Mutating a nanobody against a DUF961 domain-containing protein

The target was a DUF961 domain-containing protein from Lactobacillaceae: MPLKYVIPTVETFGKLTFEGKDREVTGGRSRIATGVVYNLLSEKQAELIEVQIPARAGSKTFETDTEIELVNPKLEPTGRSTGDEAIASWKLTAENIKKKGDK

The starting nanobody, numbered sequentially rather than by an antibody scheme, was: EVQLVESGGGVVQPGGSLRLSCAASGFIFSKHRNYWYRQAAGIERELIASISQAGSIYYVDSVKGRFTISRDNSENTMYLQMNSLRAEDTGLYYCASRVYDDDDDDSPAIIYWGQGTLVTVSS

Computed backbone of the complex, before any changes:
Amino acid sequence: MPLKYVIPTVETFGKLTFEGKDREVTGGRSRIATGVVYNLLSEKQAELIEVQIPARAGSKTFETDTEIELVNPKLEPTGRSTGDEAIASWKLTAENIKKKGDK
Amino acid sequence: EVQLVESGGGVVQPGGSLRLSCAASGFIFSKHRNYWYRQAAGIERELIASISQAGSIYYVDSVKGRFTISRDNSENTMYLQMNSLRAEDTGLYYCASRVYDDDDDDSPAIIYWGQGTLVTVSS
């Protein structure tokens, strides 16, 4: 049976810093956003990673390089087909993001 | 068909400058986040700069103040202006784009890579 998701820990990404809003997600057919994607710099991955937050969590604006905590994050395996290829990937979602130390 | 083609690499002395270009075809550059990476021999590829569709910019600390990422939307081209070059900047420089499906923007993006352009900073 394939795994459906894993729960990342603070050690998975290390320090996360805010690098801005990337895009809104609508599913391509609606003008109403269902999610918002933000870019975070992960210290341990040495990469910009994306996290998708439900649109109902509200728009998030922080100063660049603000340290961020993820609220109830999940990593899910995902796939996409492009022509004759299938691409496997990871999707990071969370219920919210907040400045480290905030409640 | 999606393609990214880098150019502008070469040999320069320390303290010199180079301007790299990345021309995109098969998609609109400004709709997606775009990246510059570099790879020195024997080292894993390193993210050095990115620019979002909205124009938000990231730089790794080692290049802040020396490198400038920019985009010309009318030419569908991204640039990396590299100033005050150092020997440790030597490597193969790649552009990359994270391209999501316009019809299903909730699906994972695909990362497309260029072939790279070589930058050598020789003392």

All structures and effects on binding described here were predicted by computer, and none was measured.

The first design carried Y100H/D104S in the binder's CDR3. Y100 had rested against target R23, while D104 had only grazed target G27. The pair ranked worse than the starting nanobody, which remained the best design so far. The variant could not be placed reliably on the target. Histidine may have covered R23 less well than the larger tyrosine, but the effects of the two mutations could not be separated.

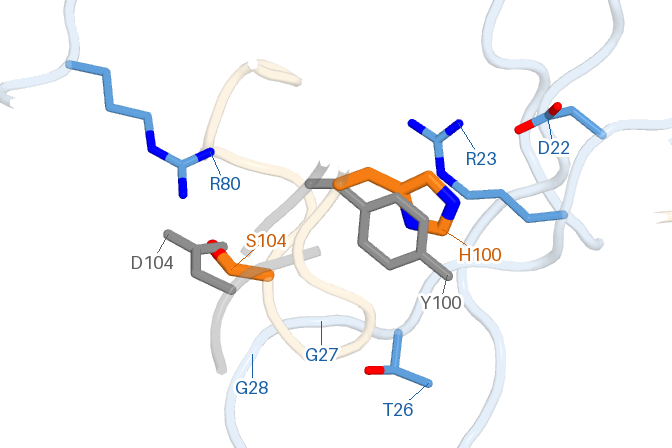
Y100H/D104S near target R23, G27 and R80, with old side chains in gray, new ones in orange and target residues in blue. In every panel, a dashed line is a polar contact in that particular model; the text follows the consensus of the predictions, so the two can differ.

The next design made the single CDR3 mutation D101P, where the aspartate had been in light contact with target R80. Predicted affinity decreased sharply, and no dependable binding pose emerged. Proline removes a negative charge near that arginine and restricts the backbone, either of which might have unsettled the loop in this sequence.

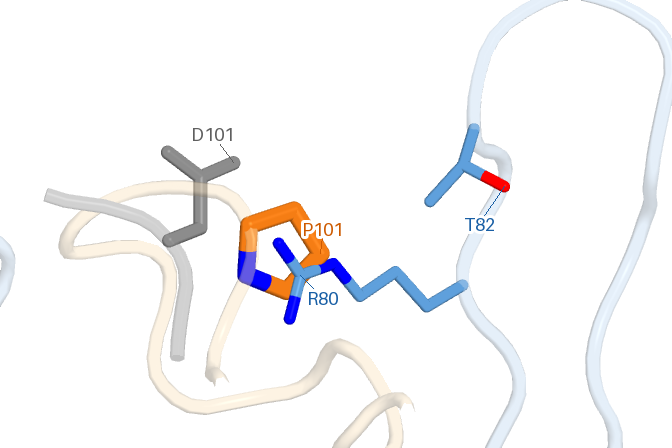
D101P laid onto the earlier design's pose, beside target R80 and T82.

P108W replaced a CDR3 proline that lay along target T78, G79 and R80 and hydrogen-bonded to R80 through its backbone. The mutation was predicted to impair binding. The tryptophan's contacts were uncertain, but a compact, rigid proline plausibly fitted against this strand better than a bulky indole could.

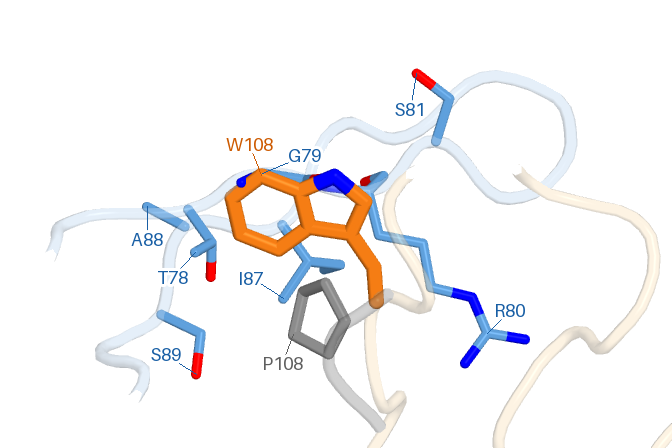
P108W superimposed on the earlier pose, with target T78 to S81 and I87 to S89.

One position earlier, S107T added a methyl group to a serine that had just brushed target R80. This design ranked worse than the start and gave no trustworthy pose. So faint a contact did not explain the result, although a branched side chain could have altered the shape of the loop.

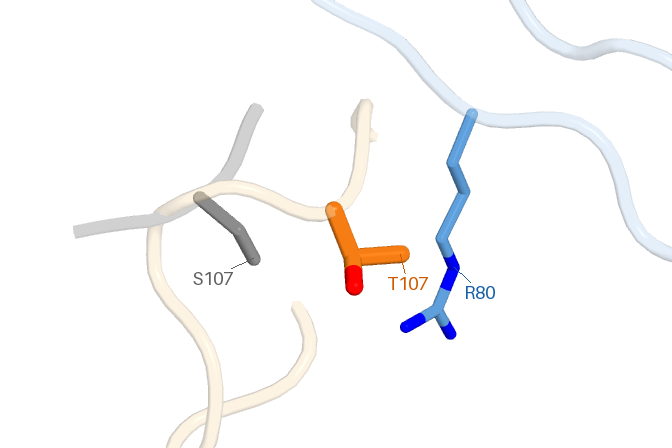
S107T next to target R80.

R33S/D101P combined a CDR1 mutation with the proline tried earlier. Binder R33 had formed a salt bridge with target D22, and D101 had lightly touched target R80. Predicted binding was improved, and this became the best design so far, with both mutations carried forward. S33 hydrogen-bonded to target D22, and P101 packed against target R80. In CDR2, S52 gained a hydrogen bond to the backbone of target K21 and contact with D22, while A54 settled against K21. In CDR3, V99 lost its backbone hydrogen bond to target R80, and D105 lost its bonds to target T26.

Since D101P alone had ranked far worse, R33S made the difference when the proline was present. Shortening the arginine probably let CDR2 approach the target more closely. R33S was never tried alone, so whether the proline now helped or was merely tolerated remained unknown.

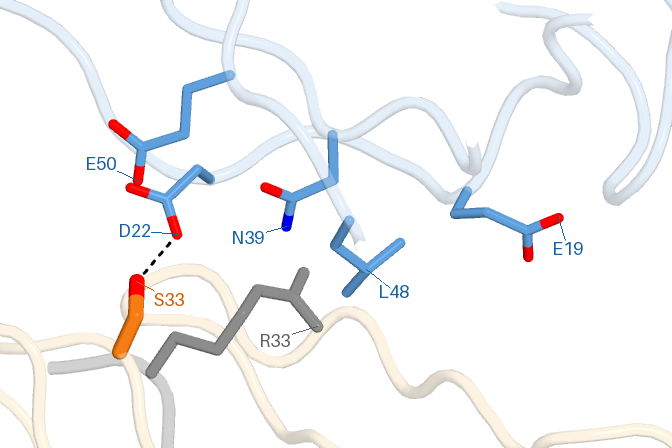
R33S with target D22 and the surrounding E19, N39, L48 and E50.

On this new background, S56F changed a CDR2 serine that sat against target G20 and hydrogen-bonded to the backbone of K21. It was expected to reduce affinity greatly. The complex could not be modelled with confidence. Phenylalanine has no hydroxyl to make that bond, and its ring was probably hard to accommodate so near the target's main chain.

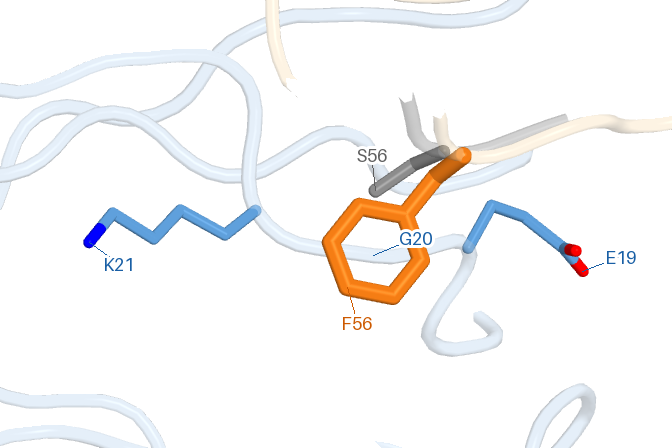
S56F beside target E19, G20 and K21.

S56K exchanged the same serine, with its contacts to target G20 and K21, for lysine. The design ranked far worse than the best so far, and its placement was unreliable. Although target E19 offered a negative charge nearby, K21 offered a positive one, and a long flexible chain seemed a poor substitute for serine's short-range hydrogen bond.

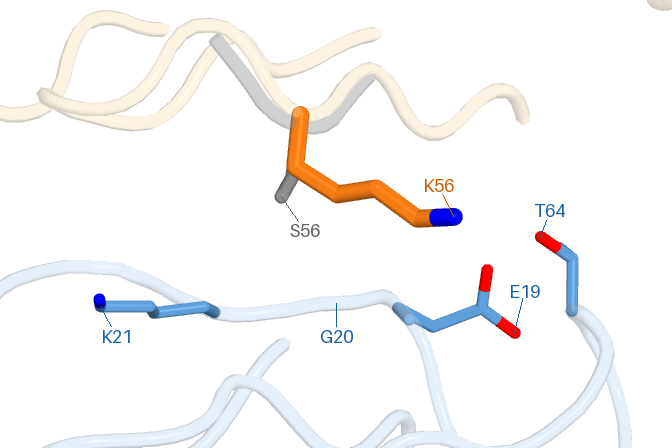
S56K overlaid on the earlier pose, near target E19, G20, K21 and T64.

S50G/S52A removed two other CDR2 hydroxyls. S50 had scarcely reached target L48, whereas S52 had bonded to the backbone of target K21 and leaned on D22. Predicted affinity decreased. G50 made no consistent contact, and A52 still touched D22 but lacked the hydrogen bond. Binder D105 also lost a backbone hydrogen bond to target K91. The missing hydroxyl at position 52 was a plausible cause, though added flexibility from the glycine could have contributed.

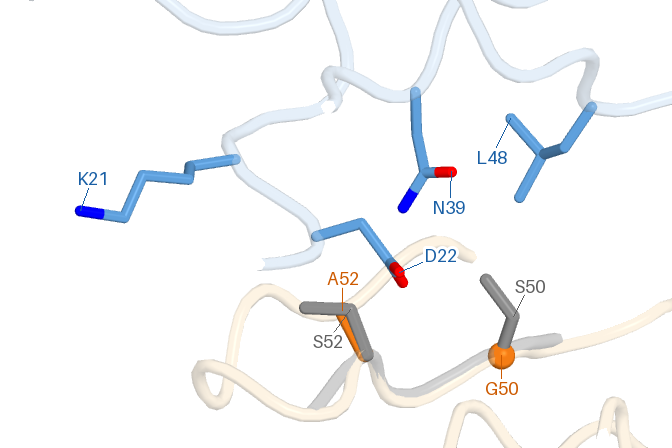
S50G/S52A with target K21, D22, N39 and L48.

Back in CDR3, Y100R replaced a tyrosine that now packed against target R23 and hydrogen-bonded to both R23 and E50. The mutation was expected to enhance affinity and joined R33S/D101P in the best design so far. R100 formed a salt bridge with target E50 and stayed against R23 despite their like charges. Binder D105 regained its hydrogen bonds to target T26 while giving up its backbone bond to K91, and binder D106 gained contact with target V25. Pairing with the glutamate, together with these adjustments along the loop, apparently outweighed the repulsion. Arginines can stack their flat ends together, especially when an acidic residue is close by.

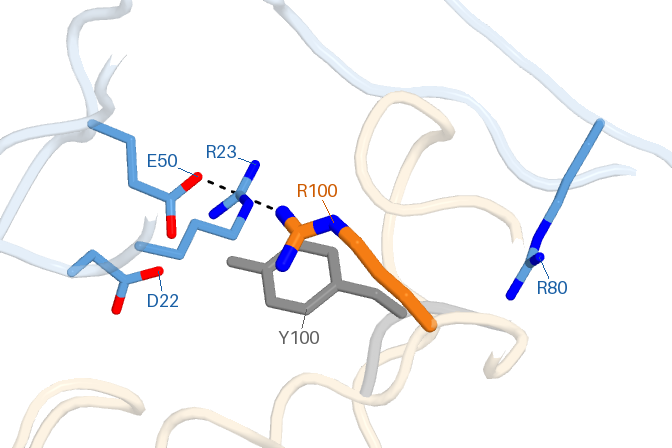
Y100R among target D22, R23, E50 and R80.

P108L put leucine in place of the proline that lay on target T78 and G79 and made a backbone hydrogen bond to R80. Predicted binding was reduced. The leucine touched target R80, I87 and S89, but the backbone bond was gone, as were the salt bridge from binder R100 to target E50 and the bonds from binder D105 to target T26. Together with P108W, this suggested that the proline held CDR3 in a shape on which other contacts depended.

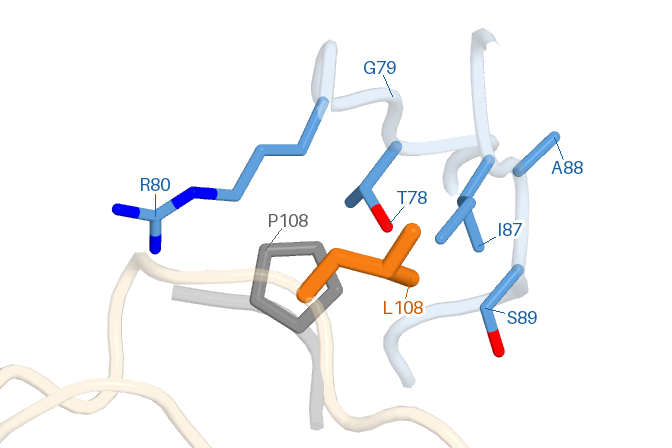
P108L with target T78 to R80 and I87 to S89.

D105P altered a CDR3 aspartate that rested on target V25, hydrogen-bonded to T26 and the backbone of T26 and G27, and used its own backbone to bond to R23. It ranked worse. P105 had no lasting contact with the target. Binder D106 also came away from target V25, and binder I110 from target R80 and T82. Proline has neither a carboxylate nor a backbone NH, so it probably could not secure this part of CDR3 to the target's loop.

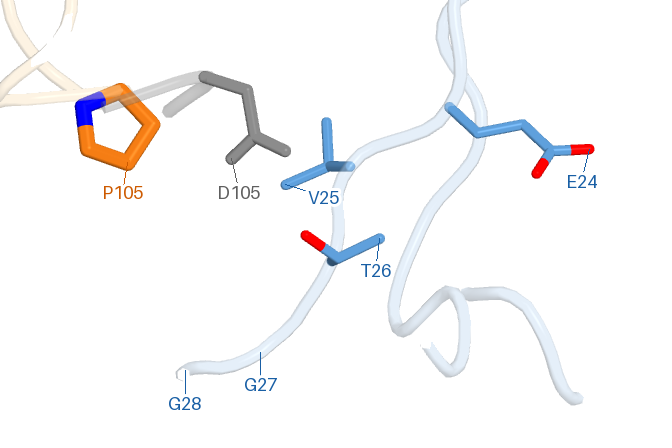
D105P alongside the target segment from E24 to G28.

S33Y/A54Y introduced tyrosines into CDR1 and CDR2. S33 had hydrogen-bonded to target D22, while A54 had touched target K21 and shared a main-chain hydrogen bond with D22. Predicted affinity fell steeply, and the model found no convincing pose. Large rings may have blocked the close approach that small residues allowed around D22, although neither mutation could be blamed individually.

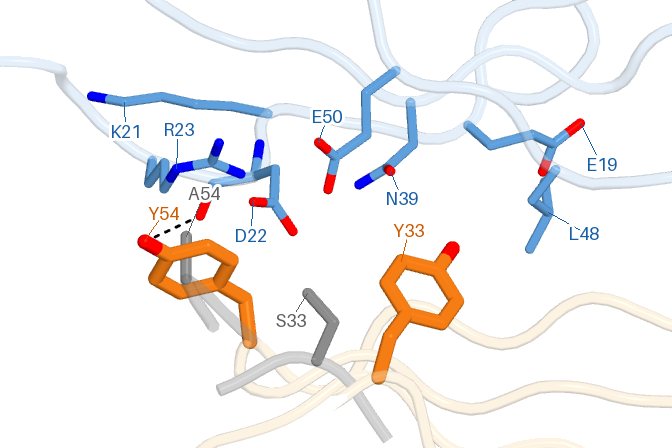
S33Y/A54Y with target residues including K21, D22, R23 and E50.

S56Y placed a tyrosine at the CDR2 serine that contacted target G20 and bonded to the K21 backbone. It was predicted to impair binding. Y56 lay against G20 and K21 without the hydrogen bond, while binder Q53 gained packing and a backbone hydrogen bond with target D22. The penalty was milder than for phenylalanine or lysine, though those had been tried before Y100R. A ring could evidently fit in the model, but all three results pointed to a preference for a small residue able to bond to the target's backbone.

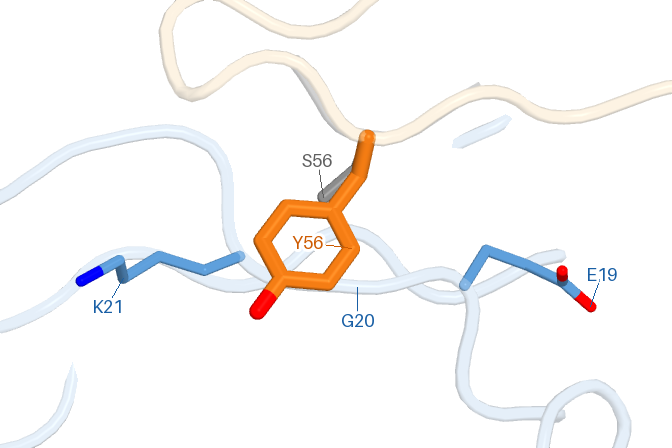
S56Y near target E19, G20 and K21.

Y58I changed the CDR2 tyrosine that spanned target E19, L41 and L48. The design ranked far worse, and its contacts could not be assigned reliably. Isoleucine is hydrophobic like the two leucines, but it is short and branches near the backbone, so it probably could not cover the patch as the flat ring had.

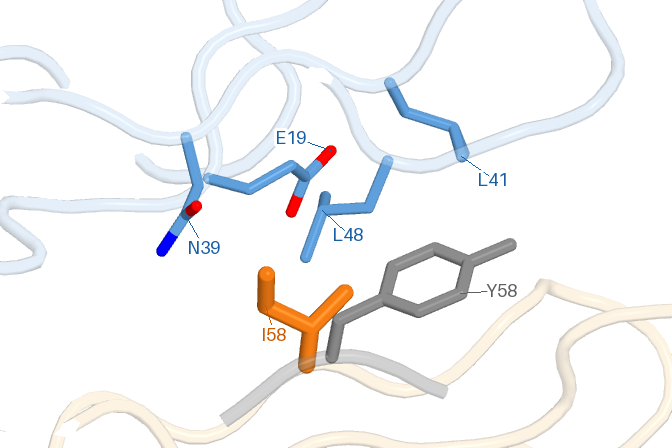
Y58I with target E19, N39, L41 and L48.

R98K swapped one positive residue for another at a CDR3 position that formed a salt bridge with target E50. Predicted affinity increased, and the mutation was kept in the best design so far alongside R33S/Y100R/D101P. K98 made the same salt bridge, so the contacts did not clearly explain the gain. The slimmer tip of lysine may have fitted more easily now that binder R100 also engaged E50.

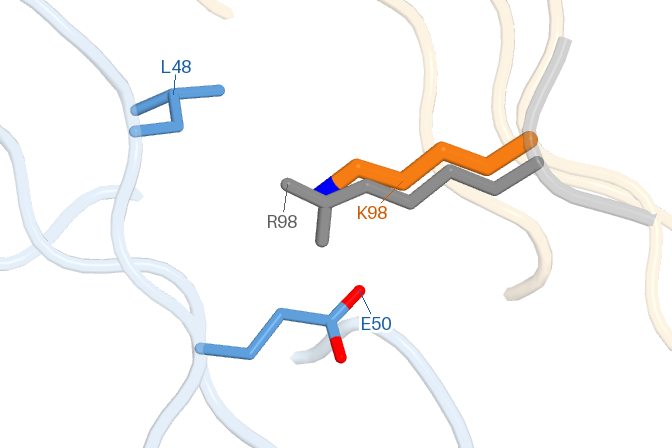
R98K beside target L48 and E50.

K98H/P108Q then changed both the lysine paired with target E50 and the proline, which by now touched target T78, G79, R80, I87 and S89 and retained its backbone bond to R80. Predicted binding was greatly reduced, with no reliable structure for the complex. Histidine is mostly uncharged at neutral pH, and glutamine lacks proline's rigidity, so either or both could have been responsible.

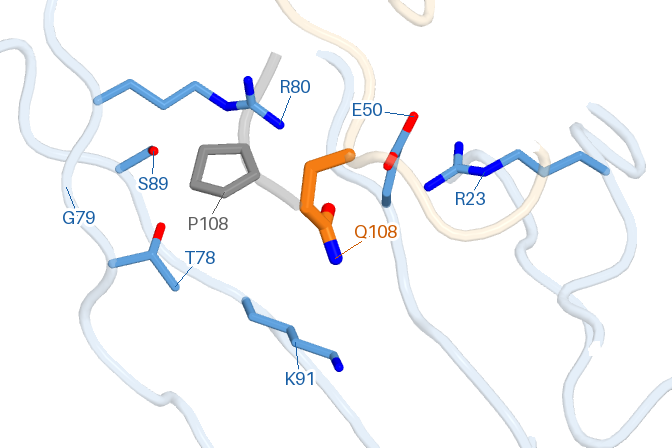
P108Q with target residues including T78, G79, R80 and S89.

Y58L put leucine in place of the tyrosine lying across target E19, L41 and L48. It was expected to reduce affinity. The leucine reached the same target residues, and the penalty was smaller than that of isoleucine on the earlier background. Since both aliphatic replacements ranked below tyrosine, the patch seemed to favor a broad aromatic surface over hydrophobicity alone.

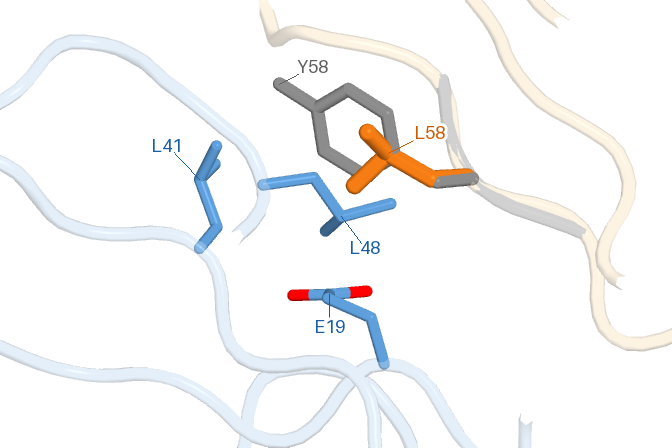
Y58L with target E19, L41 and L48.

D106Y replaced a CDR3 aspartate that packed against target V25 and formed a salt bridge with K91. It ranked worse than the best design so far. The tyrosine made only glancing contacts with target T26, G27, T34, T78 and K91, and the neighboring binder residue D105 lost its hydrogen bonds to target R23 and T26. The charge pair had probably helped to position this whole stretch of the loop.

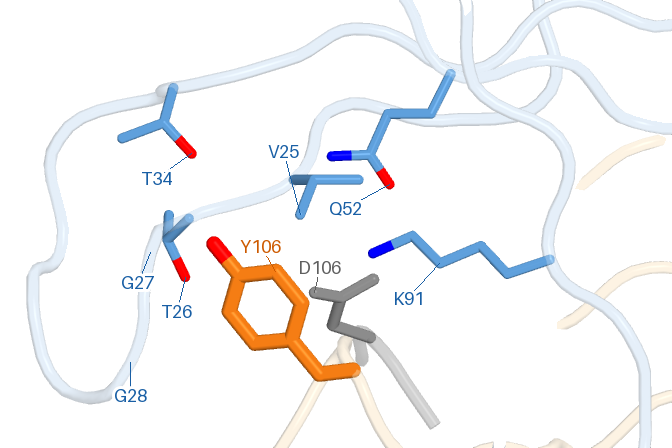
D106Y among target residues including V25, T26, G27, T34 and K91.

The best design overall carried R33S/R98K/Y100R/D101P, ranked far better than the start and had a confidently predicted interface. Its sequence was: EVQLVESGGGVVQPGGSLRLSCAASGFIFSKHSNYWYRQAAGIERELIASISQAGSIYYVDSVKGRFTISRDNSENTMYLQMNSLRAEDTGLYYCASKVRPDDDDDSPAIIYWGQGTLVTVSS

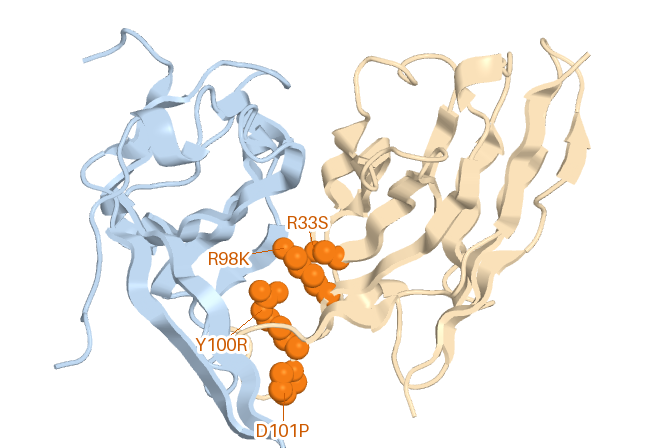
The whole final complex, with the target in pale blue, the binder in pale orange and the side chains that differ from the start as orange spheres.

Around target G20, K21 and D22, the predictions favored small binder residues that could approach closely and make hydrogen bonds: S33, S52, A54 and S56. They favored an aromatic ring at binder position 58, over target E19, L41 and L48. Target E50 was best matched by positive side chains, with lysine at binder position 98 and arginine at 100. Further along CDR3, the preferred residues were D105 for hydrogen bonds to target T26 and G27, D106 to pair with target K91, and P108 against the target strand from T78 to R80. The framework contacts of Y37, L47 and K64, with target E47, L48 and D65 respectively, were present but never tested.

The predictions disfavored bulky residues at the small CDR1 and CDR2 positions tested, aliphatic replacements for Y58, and the substitutions tried at D105, D106 and P108. Proline depended on its setting, being preferred at 108, unfavorable at 105 and accepted at 101 only alongside R33S. On this target, they generally favored keeping hydrogen bonds and charge pairs over trading them for larger hydrophobic side chains.